Nanobody designs against a DfsB family protein

The target is a DfsB family protein from Alphaproteobacteria.

Target sequence: MAATTRDELPATNLKEYRKLEALIADLSGEQATIKDDDDTSIKDVIGHRAHWIDLFLGRYEDGQAGKEVSFPAPGYKWNQLKAYNAALREAQAGLSWDEAREPLSANHARLVAFVTRHDDADLYGGPMQGASNDWTPGRWAQAAGPSHCRSAAKHIRQILKRRAR

Starting nanobody (VHH), numbered sequentially along the chain: QVQLQESGGGLVQAGGSLRLSCAASGRISSILLMGWYRQAPGKERELVATILFDDFELYADSVRGRFTIARDNAKNTVYLQMNSLNPEDTAVYYCNAFMTDSSGDSPRKYWGQGTQVTVSS

Structure prediction before any mutation:
Amino acid sequence: MAATTRDELPATNLKEYRKLEALIADLSGEQATIKDDDDTSIKDVIGHRAHWIDLFLGRYEDGQAGKEVSFPAPGYKWNQLKAYNAALREAQAGLSWDEAREPLSANHARLVAFVTRHDDADLYGGPMQGASNDWTPGRWAQAAGPSHCRSAAKHIRQILKRRAR
Amino acid sequence: QVQLQESGGGLVQAGGSLRLSCAASGRISSILLMGWYRQAPGKERELVATILFDDFELYADSVRGRFTIARDNAKNTVYLQMNSLNPEDTAVYYCNAFMTDSSGDSPRKYWGQGTQVTVSS
Repeated sequence: MAATTRDELPATNLKEYRKLEALIADLSGEQATIKDDDDTSIKDVIGHRAHWIDLFLGRYEDGQAGKEVSFPAPGYKWNQLKAYNAALREAQAGLSWDEAREPLSANHARLVAFVTRHDDADLYGGPMQGASNDWTPGRWAQAAGPSHCRSAAKHIRQILKRRAR
Repeated sequence: QVQLQESGGGLVQAGGSLRLSCAASGRISSILLMGWYRQAPGKERELVATILFDDFELYADSVRGRFTIARDNAKNTVYLQMNSLNPEDTAVYYCNAFMTDSSGDSPRKYWGQGTQVTVSS
């Protein structure tokens, strides 16, 4: 369930992260790098989510600094999301499982700190500064953290179930 | 139609520095990332560093803190500053890019011919 108040967001963020972490805690590099039918590995899923937390925090910082906020990232436009994600996957392809998973825990900690230090007005009082849509910072944070962790956990459970050992 | 050209390789003593360059030319629509891989004799090609168009940088653990990747978008060029070189860094260094050419919508991987880096003790 998506958080709609400042008080709900920290609990939802921790809950979904811990579910995801539990699924991957004991995976070997071999298990994490096997590609499924969609040419997607558990490593790919995890690297993607870790990076998108960083992208959110960067957009928030750019907006607070008075810069125009770009989505998904500086130099890209909304209709280039697929191209951005393809480039990200290519950039991460050479990382080991340990190298790809470590940023998830680090960026989760950064997101926890972000949510903790901001109040209701900061998170839900209005659209994020500099962004071109009407999403609040809290809504952006929900998407980058809890929602992405939930979808990643669902995807990884499906992968593991199909591998049947 | 698209070409990547490395330069800056050579022979250097341990502890020294080199700066590699790679320029992309031809009918380029957009560059999504550029990076560096290396291959030592008898080994698989391995990641060194990559930089996305938004300047997000990735490094292999073996070079982190010693090598720095940078880009100049006006010149379609990526650089690799290599400091504190040791003999284990000896390899052919390959530039790569993930980019669309003039025809289109699907980006493809492109590789340079490679430049030799040799670090003597």

All structures and binding outcomes here are computed predictions, not measurements.

1. F56Y, in CDR2, ranks about level with the starting sequence, which remains the parent. Binder Phe56 rests against target His51, and Tyr56 does the same. The added hydroxyl finds no hydrogen-bonding partner in this design, which may be why it makes no clear difference.

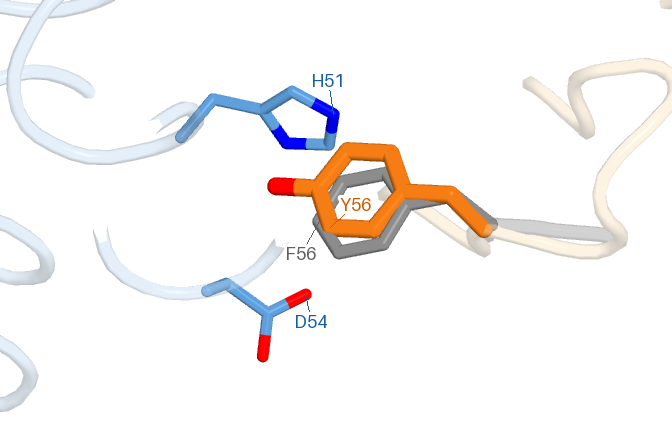
F56Y beside target His51 and Asp54, with the old side chain in gray, the new one in orange and target residues in blue. Dashes in these pictures mark polar contacts in a single prediction; a bond that most other predictions lack is treated as absent in the text.

2. L32V, in CDR1, is predicted to bind worse and is dropped. Like leucine, Val32 makes a backbone hydrogen bond to target Tyr76 and touches Tyr76 and Ala87. Elsewhere, binder Thr50 loses contact with target Ala91, while binder Asp105 gains a salt bridge to target Lys82. The local contacts do not explain the decline, though the shorter, β-branched valine may seat the loop differently.

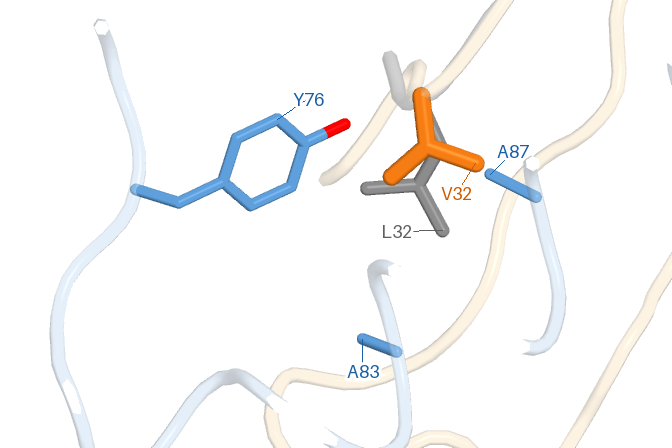
L32V with target Tyr76, Ala83 and Ala87.

3. With L58T, in CDR2, the design ranks lower, so Leu58 stays. The leucine lies against target Ala91 and Gln92, and threonine gives up both for Leu95. New contacts from binder Leu52, Phe53 and Asp54 do not compensate. This end of the target helix probably suits a larger, more hydrophobic side chain than threonine.

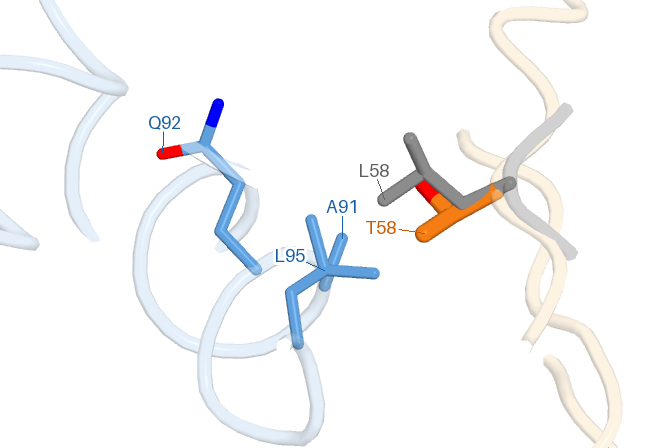
L58T with target Ala91, Gln92 and Leu95.

4. F53L, in CDR2, ranks far higher, and this design becomes the parent sequence. Both phenylalanine and leucine sit against Gly75 and Tyr76 in a target loop, so the contacts do not account for so large a gain. One possibility is that leucine keeps the hydrophobic contact while fitting close to the loop's backbone more easily than a rigid ring.

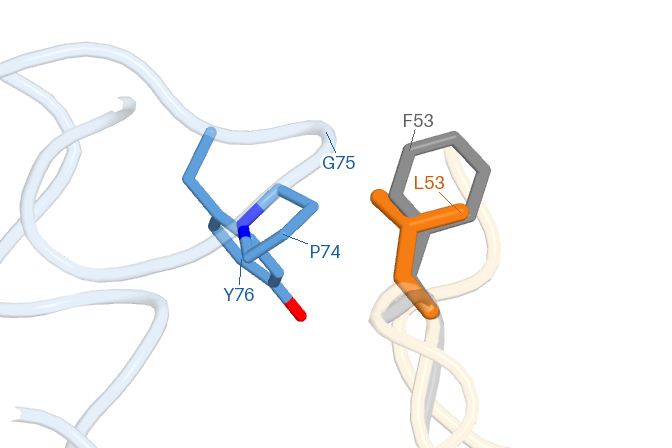
F53L beside target Pro74, Gly75 and Tyr76.

5. F98I, T100A and S102D, all in CDR3, are together computed to be highly unfavorable and are discarded. In the parent sequence, Phe98 covers target Ala86, Ala87 and Glu90, while Thr100 grazes Ala83 and Ser102 skims Asn79, Gln80 and Ala83. The new design cannot be placed reliably on the target. Loss of the ring is a plausible cause, but the three effects cannot be separated.

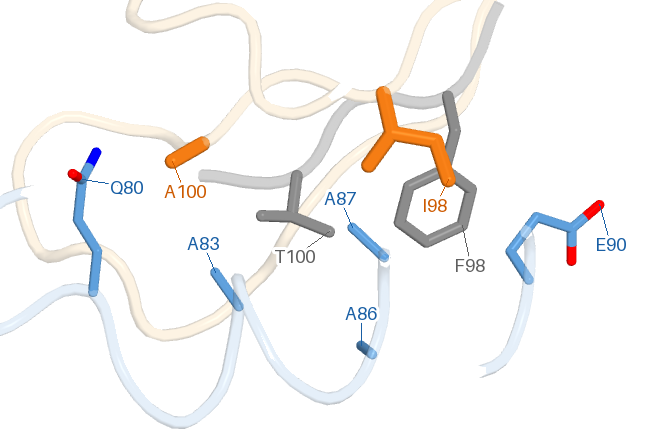
F98I and T100A with target Gln80, Ala83, Ala86, Ala87 and Glu90.

6. P107Y, in CDR3, leaves predicted binding about the same and is not kept. Binder Pro107 has no consistent contact with the target, whereas tyrosine reaches target Ala83 and Ala86. Covering more of this helix apparently adds little, or the benefit is offset by losing proline's rigidity.

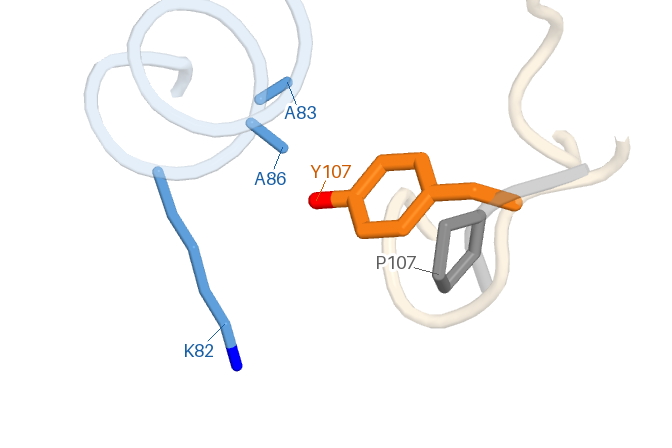
P107Y with target Lys82, Ala83 and Ala86.

7. D55G, in CDR2, is predicted to bind better and joins the parent sequence. Neither residue makes a lasting contact with the target, and the only contact to change is the packing of neighboring binder Asp54 against target Tyr84, which is lost. The benefit is therefore likely indirect. Glycine may ease the CDR2 turn, or removing a negative charge next to another aspartate may help.

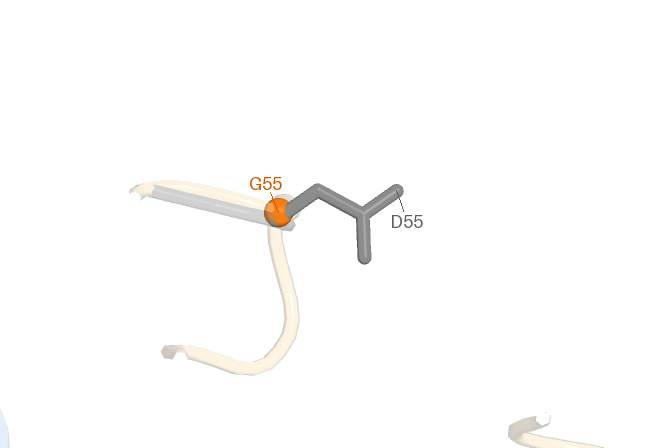
D55G, with no target residue near enough to be drawn.

8. The design combining T50M and L53H in CDR2 with F98H in CDR3 ranks far lower, and the parent sequence stands. Before the changes, binder Thr50 just reaches target Ala91, Leu53 meets Gly75 and Tyr76, and Phe98 lies over Ala86, Ala87 and Glu90. Afterward there is no trustworthy model of the complex. Polar histidines may suit these largely nonpolar patches poorly, and methionine may crowd its site, but no single change can be blamed.

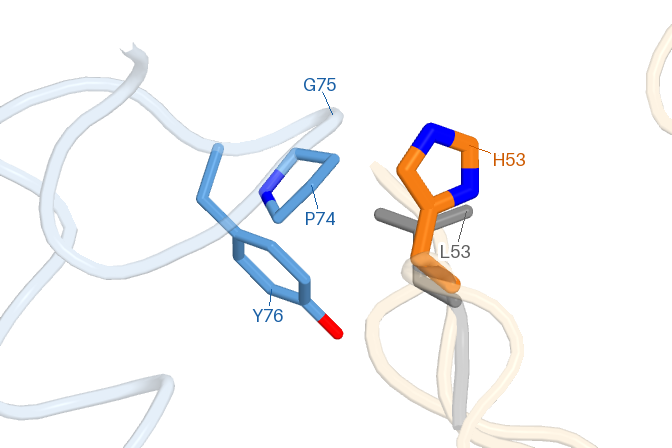
L53H beside target Pro74, Gly75 and Tyr76.

9. T100Q, in CDR3, is computed to be unfavorable, so Thr100 is retained. Neither side chain engages the target steadily, but binder Leu32 loses a contact with target Ala83. The longer glutamine may disturb how CDR3 and CDR1 sit together, although the evidence is indirect.

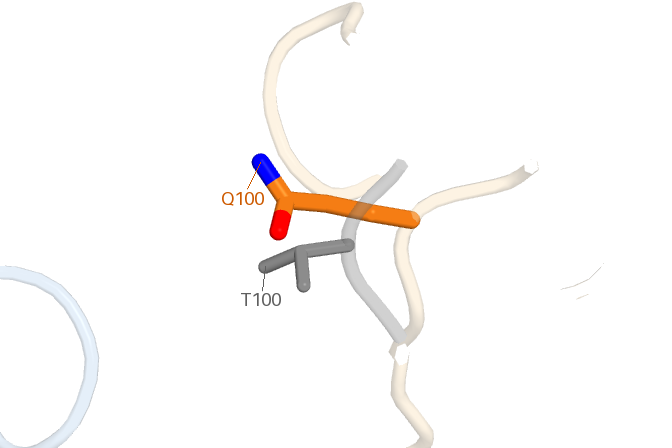
T100Q, with no target residue within drawing range.

10. L33V in CDR1, with F56Y and L58F in CDR2, ranks higher, and all three changes are carried forward. Val33 keeps target Glu90 and Ala91 and adds Ala87. Tyr56 extends from target His51 to Asp54 and Leu55, and hydrogen bonds to the backbone of target Asp54. Phe58 retains target Ala91 and Gln92 while reaching Leu88 and Leu95.

Nearby, binder Thr50 gains a hydrogen bond to the backbone of target Ala91, binder Leu52 meets target Leu88, and binder Asp54 again packs against target Tyr84. Fuller coverage of the nonpolar helix face is a reasonable explanation. F56Y alone is neutral in design 1, and the gain here can be assigned only to the combination.

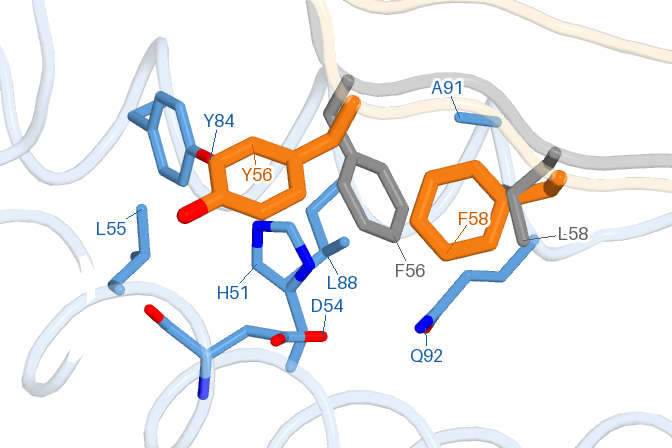
L58F and F56Y with target His51, Asp54, Leu55, Tyr84, Leu88, Ala91 and Gln92.

11. Y56R, in CDR2, makes no clear difference to the ranking, and Tyr56 stays. Arginine still touches target His51 and Leu55 and keeps the hydrogen bond to the backbone of target Asp54, adding a salt bridge to that residue. Meanwhile, the binder's own Asp54 loses its hydrogen bond and packing with target Tyr84. The gain and losses may cancel, or each may be worth little.

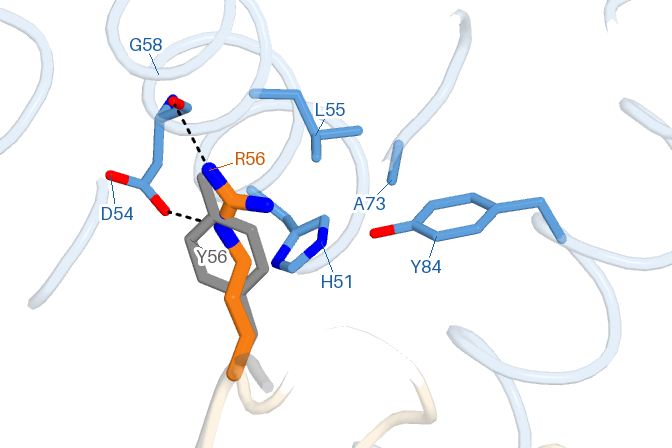
Y56R with target His51, Asp54, Leu55, Gly58, Ala73 and Tyr84.

12. D54L, in the binder's CDR2, is predicted to bind worse and is set aside. Leucine remains against target Ala73 and Pro74 but loses the packing and hydrogen bond with Tyr84. Binder Leu32 and Leu53 also lose their packing against target Tyr76, and Tyr56 loses its hydrogen bond, while binder Ser102 picks up target Gln80. Since design 11 sheds the Tyr84 bond at no net cost, the wider loosening may matter more than that bond alone.

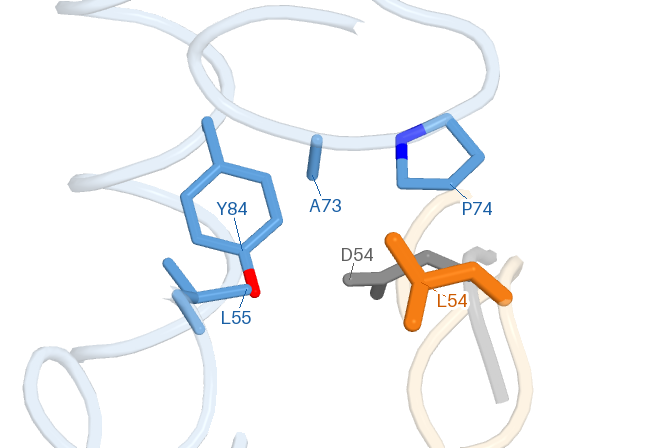
D54L with target Leu55, Ala73, Pro74 and Tyr84.

13. S102W, in CDR3, is computed to be roughly neutral and is not adopted. Serine only brushes target Gln80 and Ala83, whereas tryptophan settles against Tyr76 and Gln80. As at position 107, an added aromatic contact from this part of the loop brings no evident benefit.

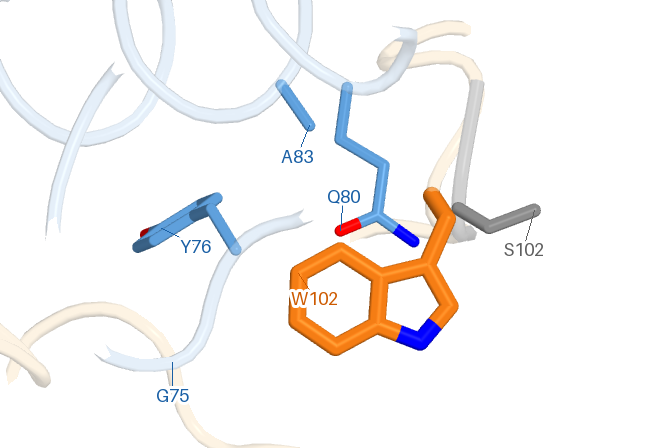
S102W with target Gly75, Tyr76, Gln80 and Ala83.

14. The K109R design, changed in CDR3, ranks alongside the parent sequence, which keeps Lys109. Both side chains lie against target Glu90 and form a salt bridge with it, so either positive residue seems to serve. The salt bridge from binder Asp105 to target Lys82 disappears without a net penalty, suggesting that it contributes little.

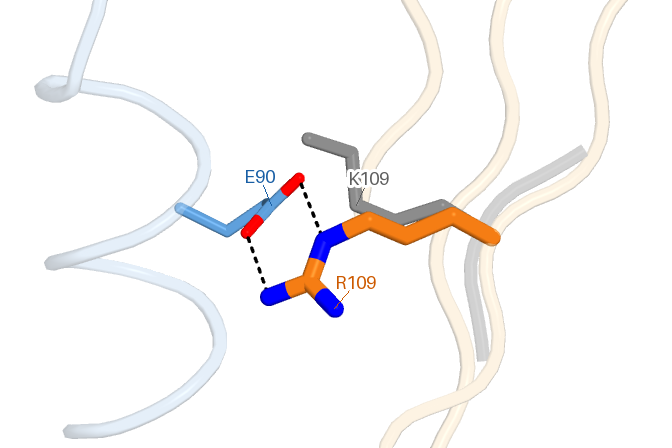
K109R beside target Glu90.

15. F98R, in CDR3, is predicted to bind far worse and is rejected. Arginine forms a salt bridge with target Glu90 but abandons Ala86 and Ala87, which the phenyl ring covers. Other contacts shift too: binder Leu32 loses target Ala87 but gains a backbone hydrogen bond to Tyr76, Val33 loses Glu90, and framework Leu47 trades Leu95 for Ala93. The small alanines probably offer a flat, nonpolar bed for a ring, and another charge pair with Glu90 cannot replace that fit.

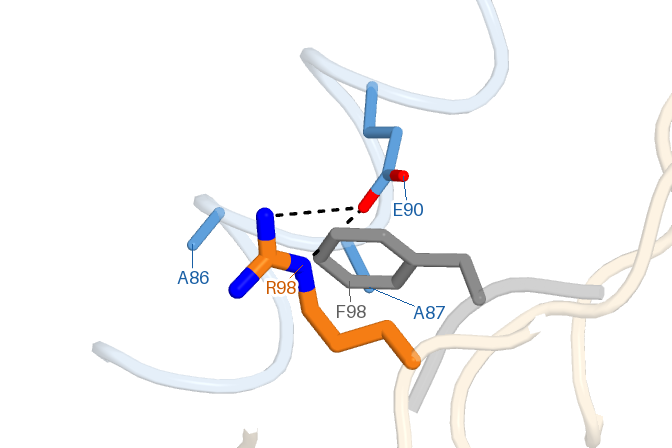
F98R with target Ala86, Ala87 and Glu90.

16. V33L in CDR1, with S103W and G104F in CDR3, ranks far lower, and none of these changes is kept. Leu33 holds target Glu90 and Ala91 but loses Ala87. Binder Ser103 and Gly104 lie at the fringe of target Lys82 and Ala83; in their place, Trp103 meets Tyr76, Gln80 and Ala83, while Phe104 finds no stable partner. Binder Asp105 also loses its salt bridge. Poorer fit at 33 or lost glycine flexibility could contribute, but neither is isolated.

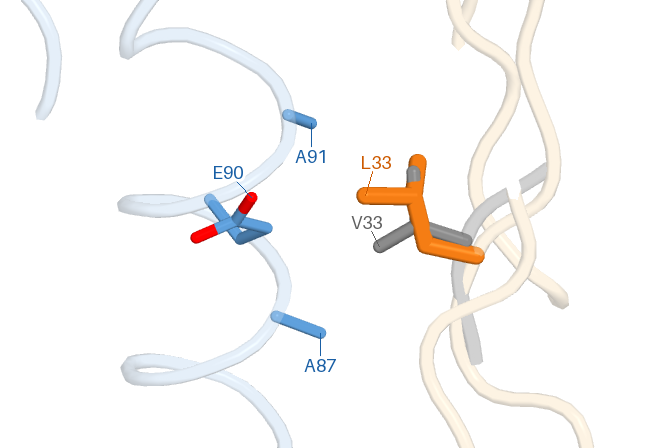
V33L with target Ala87, Glu90 and Ala91.

17. T50I, in CDR2, is computed to be strongly unfavorable, so Thr50 remains. Isoleucine still touches target Ala91 but has no hydroxyl to hydrogen bond with its backbone. Binder Val33, Leu52 and Asp54 also lose contact with target Glu90, Ala87 and Tyr84, respectively. The missing bond and extra bulk may together keep the helix from seating closely.

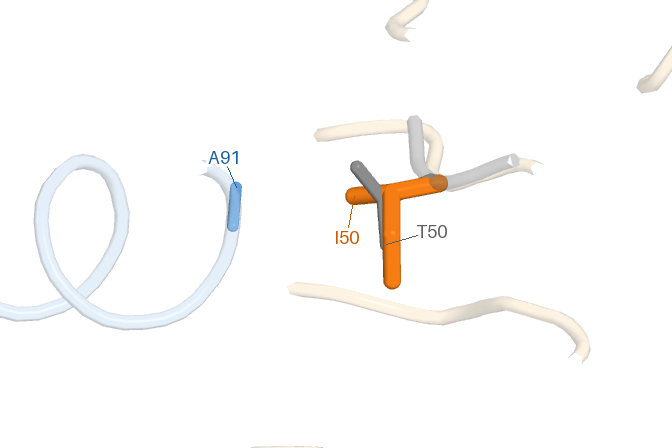
T50I beside target Ala91.

The best sequence overall is design 10, which carries L33V, F53L, D55G, F56Y and L58F. It ranks far higher than the starting nanobody, and its interface is predicted with confidence.

Final sequence: QVQLQESGGGLVQAGGSLRLSCAASGRISSILVMGWYRQAPGKERELVATILLDGYEFYADSVRGRFTIARDNAKNTVYLQMNSLNPEDTAVYYCNAFMTDSSGDSPRKYWGQGTQVTVSS

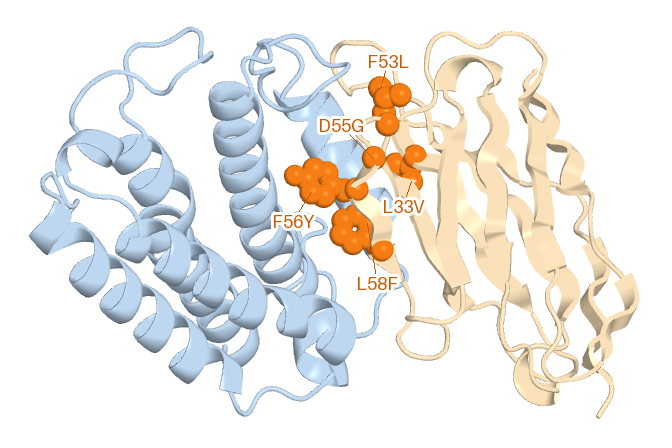
The whole final complex, with the target in pale blue, the binder in pale orange and side chains that differ from the start as orange spheres.

The predictions favor a binder that fits closely over the target helix from Tyr84 to Gln92, using hydrophobic side chains at 32, 33, 52, 58 and 98. Phenylalanine is strongly preferred to arginine at 98, and leucine is preferred to valine at 32 and to threonine at 58. Val33, Tyr56 and Phe58 are supported as a set. Within this nonpolar patch, position 50 favors a small hydrogen-bonding threonine facing the backbone of target Ala91.

Around the target loop from Ala73 to Tyr76, the predictions favor binder Leu53 over phenylalanine and binder Asp54 over leucine, followed by glycine at 55. Position 56 accepts an aromatic residue or arginine, and 109 accepts lysine or arginine opposite target Glu90. The predictions argue against exchanging nonpolar coverage for a salt bridge, placing a larger hydrophobic residue at 50, or putting glutamine at 100. Extra aromatic residues at 102 or 107 add contacts without improving predicted binding.